Side-chain replacements in a minibinder against a CpXC domain protein

The target is a CpXC domain-containing protein from Bacteroidales.

Target sequence: MRKLLCPQCKIAGLYVKNEKKERLLVYVSDEGEVVPRNLEENMEGFDLTIVYCLGCSWSGSPKKLVKR

Starting binder sequence: SSIREDAIDFVRDAFGEDVRFEVEPIASESGEAYLAEIDHDGRRFYLVSVPEEEAREIVGDQGEPERIRYRMREFVFVRVKNPLNQ

Predicted starting complex, target first:
């Protein structure tokens, strides 16, 4: 399965935030699904419409991620 | 899996299998703890397995600590500030 990449620094290491400013490490599949890297992690309350790059300052919609 | 293994897996999951990094044990009041130093794309990062307060003492002058959950653990991650980045 292919993981989508940050358009700026090209890593798959992304996270999402909730209202408490907690950060949860995710990846985004090539079908656009935001998936927690720990499969048992509860994503309730996390805003999945914006992802953040772990390796640079980029953030944005999962739709802006790139395949390569 | 151990704390050390989870830290290594975090780095490889986030940055890629070939990322350049070193892991070393560190002293902590919370018990067994590790520091990973990561080099990627000309930038430096730290991952520490200690509570945020402790992490601020170790690497907090390098950049803003961020708590991130991975594999039922909480790590503190720091992107080292670029001197030219305001």
């Amino acid at each position: 399965m292919r993981k989508l990449l940050c358009p700026q620094c090209k890593i798959a290491g992304l996270y999402v935030k909730n209202e408490k400013k907690e950060r949860l490490l995710v990846y985004v599949s090539d079908e656009g699904e935001v998936v927690p890297r720990n499969l048992e992690e509860n994503m309730e309350g996390f805003d999945l419409t914006i992802v953040y790059c772990l390796g640079c300052s980029w953030s944005g919609s999962p739709k802006k991620l790139v395949k390569r | 899996s151990s704390i050390r293994e989870d830290a290594i897996d975090f780095v490889r999951d986030a940055f890629g299998e070939d990322v350049r990094f070193e892991v070393e044990p560190i002293a902590s009041e919370s018990g067994e703890a590790y520091l990973a130093e990561i080099d990627h794309d000309g930038r430096r990062f730290y991952l520490v397995s200690v509570p945020e307060e402790e992490a601020r003492e170790i690497v907090g002058d390098q950049g803003e600590p961020e708590r991130i959950r991975y594999r039922m653990r909480e790590f503190v991650f720091v992107r080292v500030k670029n001197p030219l980045n305001q």

Nothing here has been measured: the structures and the changes in binding are all computed predictions.

The binder's R79, in strand 5, hydrogen-bonds to the backbone of target L54 and C56 and lies against G55 and C56. What does R79E do?

Prediction: Computed binding goes down, and the starting binder remains the parent sequence. The mutant has no reliable placement on the target. Glutamate is shorter than arginine and cannot donate hydrogen bonds to backbone carbonyls, which probably costs it the hold on this loop.

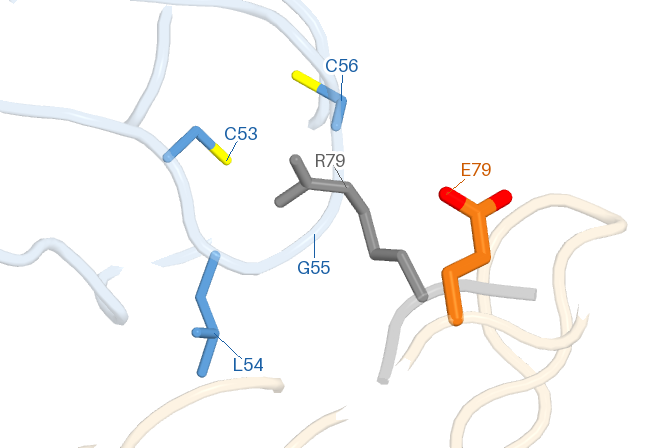
R79E beside target C53, L54, G55 and C56, with the old side chain in gray, the new one in orange and target residues in blue. Only one of the repeated predictions is pictured each time, with dashes for its possible hydrogen bonds; a bond that most other predictions lack is treated as absent in the text.

Also in strand 5, the binder's F77 rests on target L54. How does F77T fare?

Prediction: The replacement is predicted to be very harmful and is dropped. No convincing bound arrangement emerges. A small, polar threonine is likely a poor cover for the leucine.

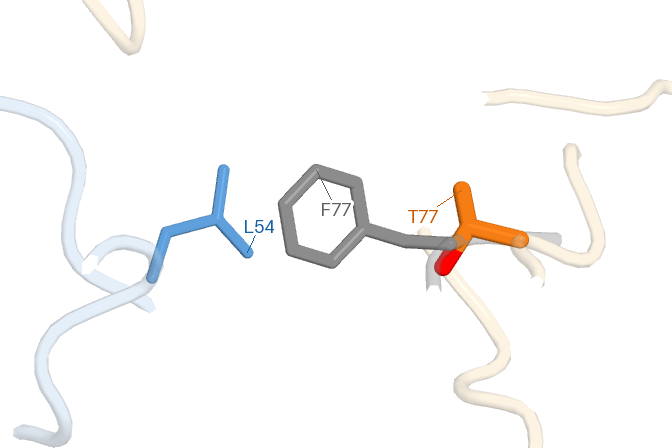
F77T laid onto the parent's pose, next to target L54.

In helix 1, the binder's F10 touches target L25 and L54. What follows from F10M?

Prediction: Computed binding goes up sharply, and this mutant becomes the parent sequence. M10 touches target L25 but not L54, while binder D13 gains a salt bridge to target R37. A flexible hydrophobic chain may let the helix settle better than a rigid ring does.

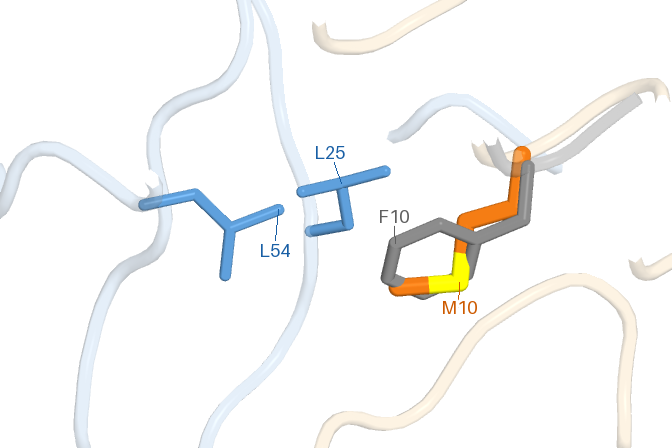
F10M with target L25 and L54.

The binder's Y70, in strand 4, lies against target L25 and R37. What is the effect of Y70K?

Prediction: Computed binding falls steeply, so Y70 stays. The mutant cannot be placed with confidence. Lysine lacks the ring's broad face and would bring a positive charge near the target's arginine, either of which could explain the loss.

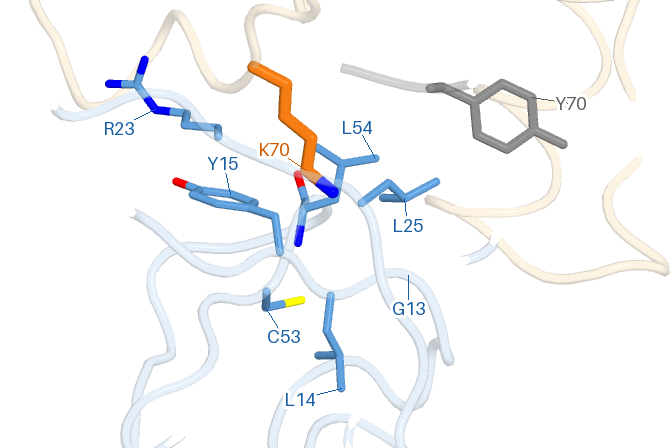
Y70K overlaid on the parent's pose, among target residues including Y15, R23, L25 and L54.

Back at binder F77 and its contact with target L54, what happens with F77V?

Prediction: This is predicted to be harmful, and F77 is retained. V77 still reaches target L54, binder F15 now touches that leucine too, and binder E66 gains a hydrogen bond to target Y15. Since both valine and threonine fall short, the position seems to need a large hydrophobic surface.

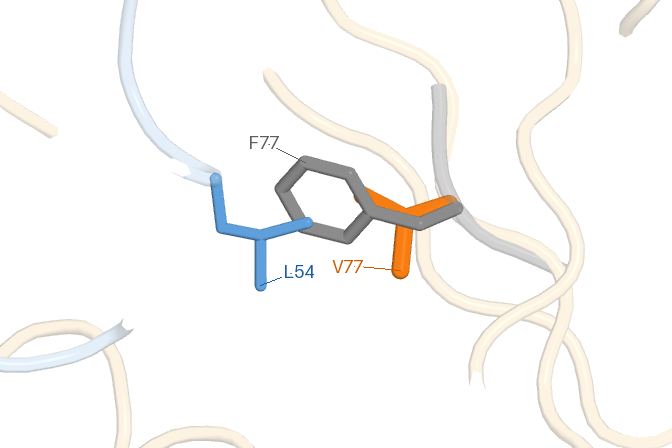
F77V beside target L54.

R71, in a binder loop, only grazes target N38. Does R71Y change anything?

Prediction: Computed binding drops a long way, and the parent sequence stands. The mutant finds no dependable pose. So slight an original contact does not explain so large a loss.

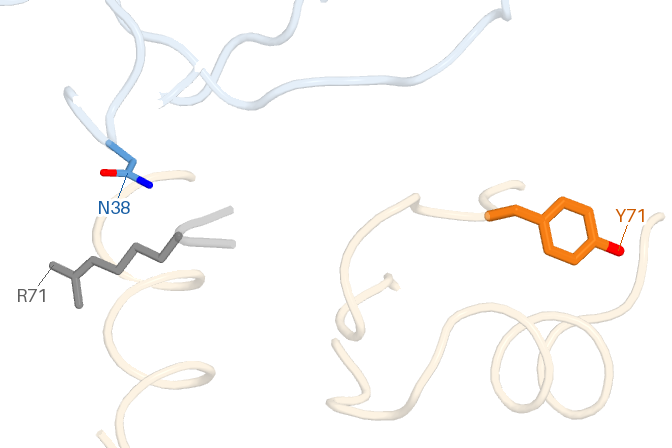
R71Y superimposed on the parent's pose, near target N38.

The backbone of binder A14, in helix 1, hydrogen-bonds to that of target A12 and G13, and binder H40, in strand 2, touches target I11. What do A14S and H40W do together?

Prediction: The pair is predicted to be helpful, and both replacements enter the parent sequence. S14 keeps the backbone bonds, W40 covers target C9 as well as I11, and binder R43 gains a hydrogen bond to the backbone of target G55. The larger ring is a plausible contributor, but neither replacement is tested alone.

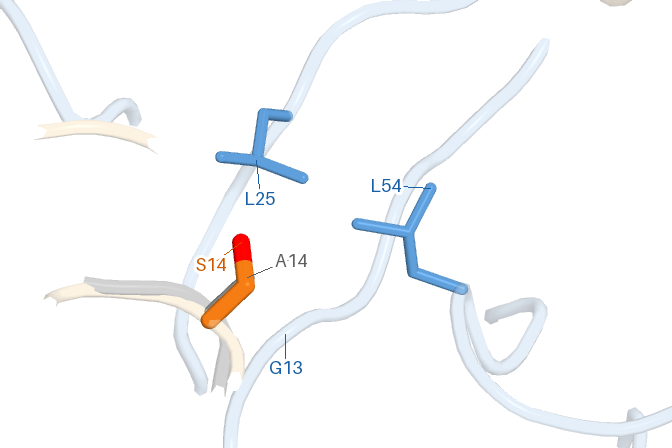
A14S with target G13, L25 and L54.

In helix 1, binder M10 contacts target L25, and binder F15 contacts target I11. What comes of combining M10Y and F15N?

Prediction: Computed binding goes down heavily, and neither is kept. The bound position becomes uncertain. Tyrosine restores a ring where methionine does better than phenylalanine, and asparagine removes a hydrophobic partner for the isoleucine; either or both could be responsible.

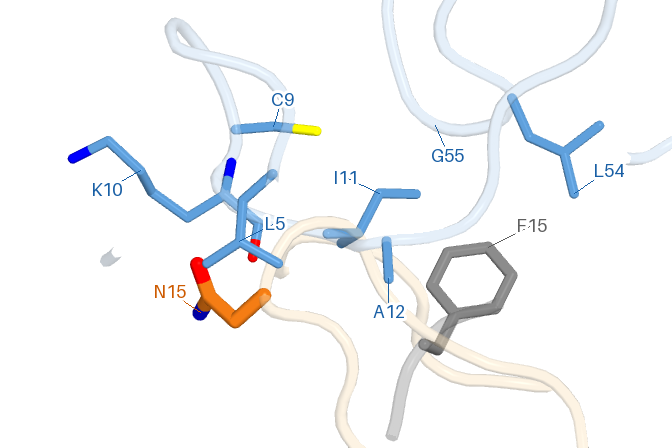
F15N laid onto the parent's pose, with target residues including C9, I11, A12 and L54.

The binder's D13, in helix 1, meets target R37 through a salt bridge, a backbone hydrogen bond and packing. How does D13E compare?

Prediction: It is predicted to be harmless, with no clear gain, so the parent sequence keeps D13. E13 makes the same interactions, suggesting that the flexible arginine accommodates an acid of either length.

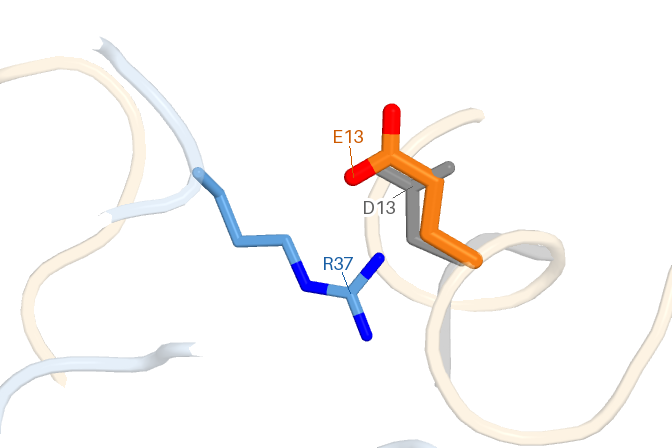
D13E beside target R37.

Binder S14 shares backbone hydrogen bonds with target A12 and G13, while binder R79 bonds to the backbone of target L54 and rests on G55 and C56. What is the result of S14H with R79L?

Prediction: The combination is predicted to be strongly harmful and is discarded. No trustworthy complex is modelled. Leucine cannot make arginine's side-chain hydrogen bonds, and histidine may crowd the target's loop, but this mutant cannot separate the two effects.

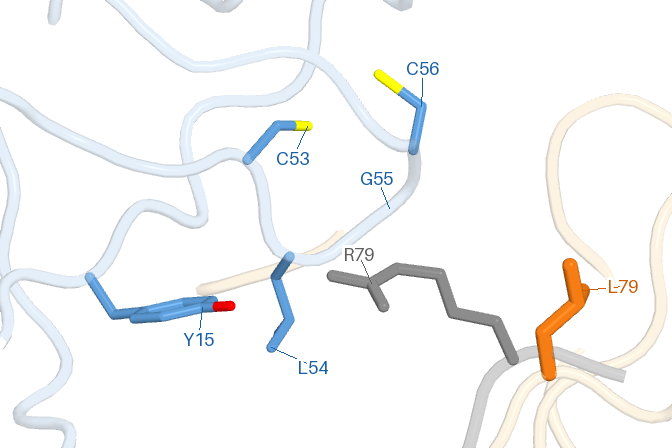
R79L overlaid on the parent's pose, with target Y15 and C53 to C56.

What about S14H alone, at the binder's backbone contact with target A12 and G13?

Prediction: Computed binding again goes far down, and S14 stays. The pose is again unresolved. Histidine is enough to cause a large loss, perhaps because its ring cannot fit where the backbones approach so closely. The separate cost of R79L remains unknown.

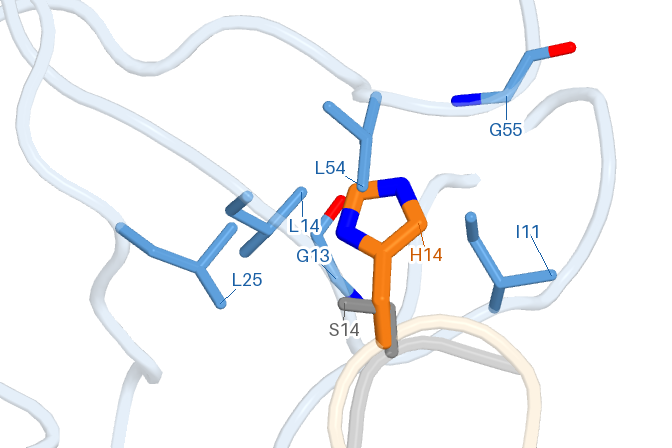
S14H superimposed on the parent's pose, among target residues including I11, G13, L25 and L54.

With binder S14 still bonded to the backbone of target A12 and G13, how does the aliphatic replacement S14I do?

Prediction: It too is predicted to be very harmful, leaving the parent sequence unchanged. The mutant has no well-defined placement. Isoleucine and histidine differ chemically but both are larger than serine, which points to limited room.

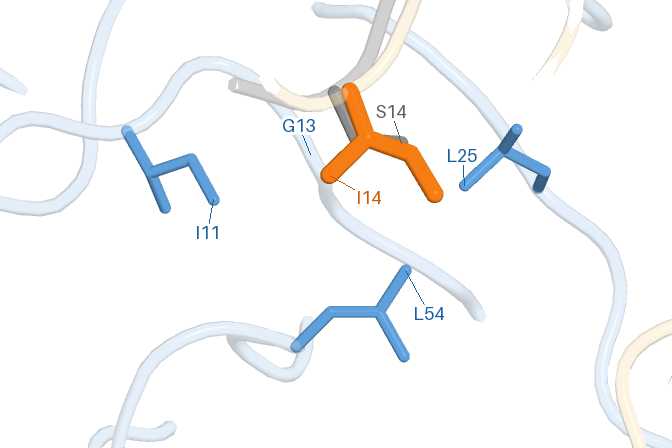
S14I with target I11, G13, L25 and L54.

The binder's I68, in strand 4, nestles among target Y15, R23, L25 and L54. What does I68A bring?

Prediction: A large fall in computed binding keeps I68 in place. The mutant cannot be positioned reliably. Alanine's methyl group probably leaves a gap in the hydrophobic patch that isoleucine fills.

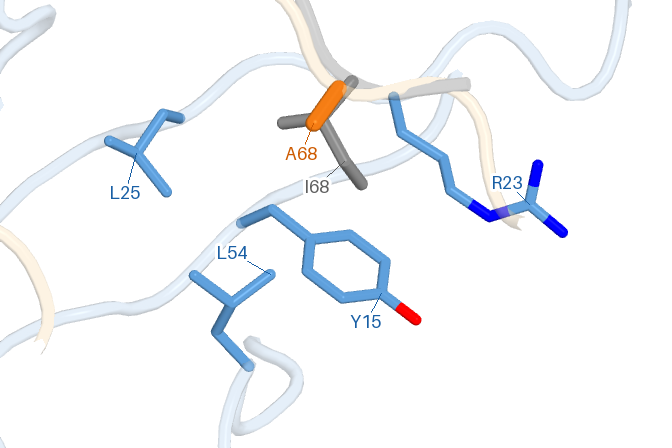
I68A laid onto the parent's pose, with target Y15, R23, L25 and L54.

On the same strand, binder E66 lies against target R23. What happens with E66M?

Prediction: Computed binding goes up, and M66 joins the parent sequence. It still touches target R23, and binder R67 gains a backbone hydrogen bond to that residue, while binder R43 loses its bond to target G55. Glutamate forms no salt bridge here in the parent, so methionine may better suit the nonpolar stretch of the arginine side chain.

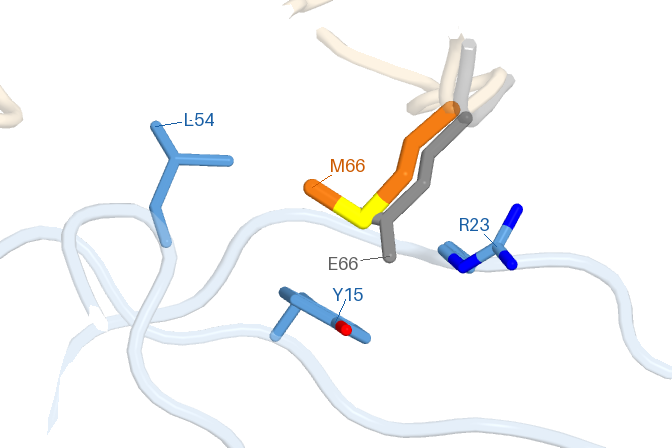
E66M near target Y15, R23 and L54.

Binder R69, in strand 4, forms salt bridges with target E22 and E41, pairs with the backbone of R23 and L25, and touches L24. Binder S14 has its backbone bonds to target A12 and G13. How do S14L and R69Y fare together?

Prediction: They are predicted to be severely harmful, and neither is adopted. L14 keeps the backbone bonds and adds contacts with target G13, L25, R37 and L54, but Y69 has only a backbone hydrogen bond to target N38. Binder M10 loses target L25, and binder I68 loses target Y15. Binder W40 trades packing on target C9 for a bond to its backbone, and binder D13 gains a salt bridge to target K3. The lost strand pairing and salt bridges probably outweigh the additions, though either replacement could drive the rearrangement.

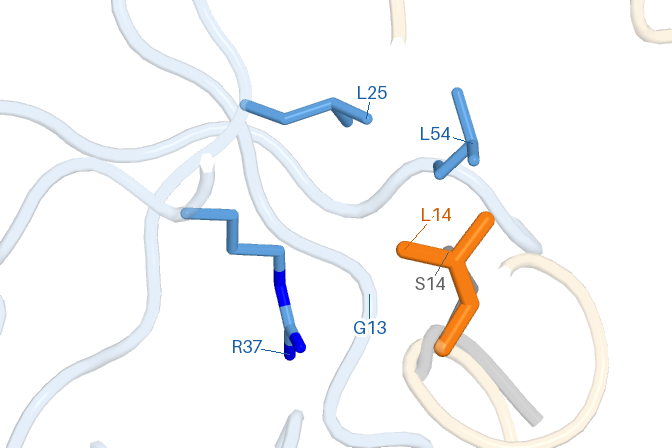
S14L with target G13, L25, R37 and L54.

In strand 3, the binder's F45 sits against target G55. What is the effect of F45V?

Prediction: Computed binding goes down greatly, so F45 remains. V45 makes no consistent contact with the target, although binder W40 now touches target G55. Valine is probably too short to reach the backbone surface that glycine leaves exposed.

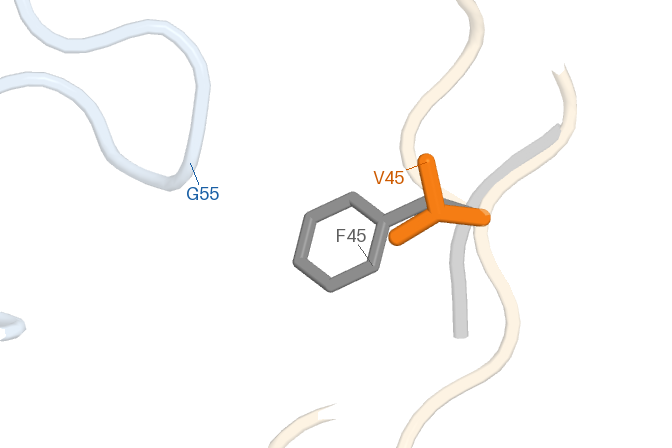
F45V beside target G55.

Binder S14 bonds to the backbone of target A12 and G13, and binder M66 leans on target R23. What follows from S14V with M66E?

Prediction: This mutant is predicted to be very harmful to binding and is set aside. V14 touches target G13, L25 and L54 but loses the backbone bonds, while E66 still contacts target R23. M66E undoes an earlier gain, and the size of the loss suggests that valine adds a cost, perhaps by holding the backbones apart.

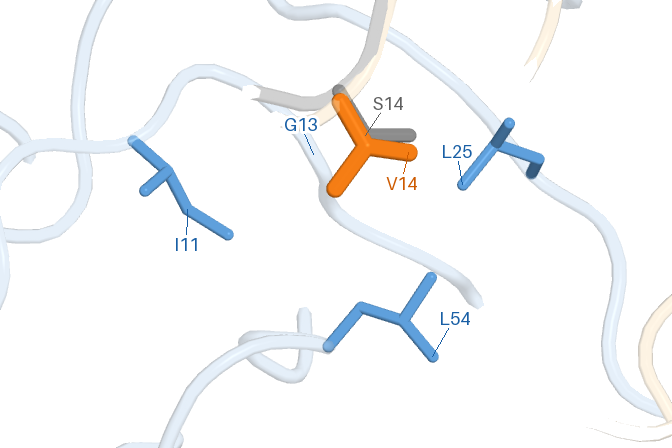
S14V with target I11, G13, L25 and L54.

The best design overall carries F10M, A14S, H40W and E66M. Its computed binding is far above that of the starting binder, and its interface is predicted with confidence.

Final binder sequence: SSIREDAIDMVRDSFGEDVRFEVEPIASESGEAYLAEIDWDGRRFYLVSVPEEEAREIVGDQGEPMRIRYRMREFVFVRVKNPLNQ

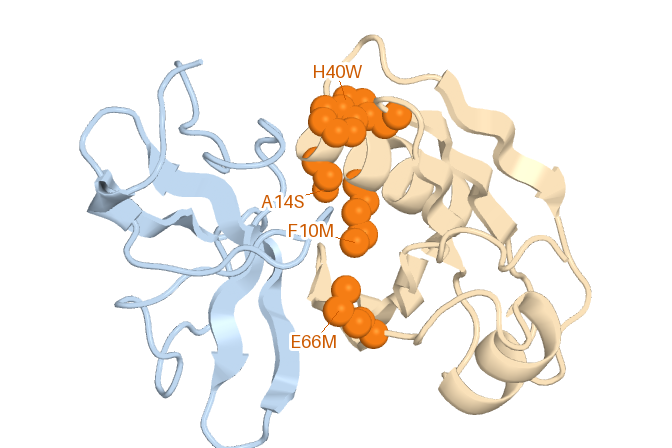
The whole final complex, with the target in pale blue, the binder in pale orange and the side chains that differ from the start as orange spheres.

The predictions favor a binder that covers the target's hydrophobic patch around L25 and L54, using isoleucine at 68, aromatic rings at 70 and 77, and methionine in preference to phenylalanine at 10. Alongside, binder R69 pairs with the target's strand and reaches target E22 and E41, and methionine at 66 suits target R23 better than glutamate does.

At the target's loops, the favored design sets binder F45 against target G55, binder R79 on the backbone of target L54 and C56, and binder F15 and W40 on target I11. Either acid at binder position 13 serves target R37. The evidence for binder positions 15, 40 and 69 is less certain, since it comes only from paired replacements.

The predictions also favor a small residue, such as serine or alanine, at binder position 14, where the two backbones meet. They argue against adding bulk there, shrinking the side chains at 45, 68 or 77, reversing the charge at 79, and placing lysine at 70 or tyrosine at 71.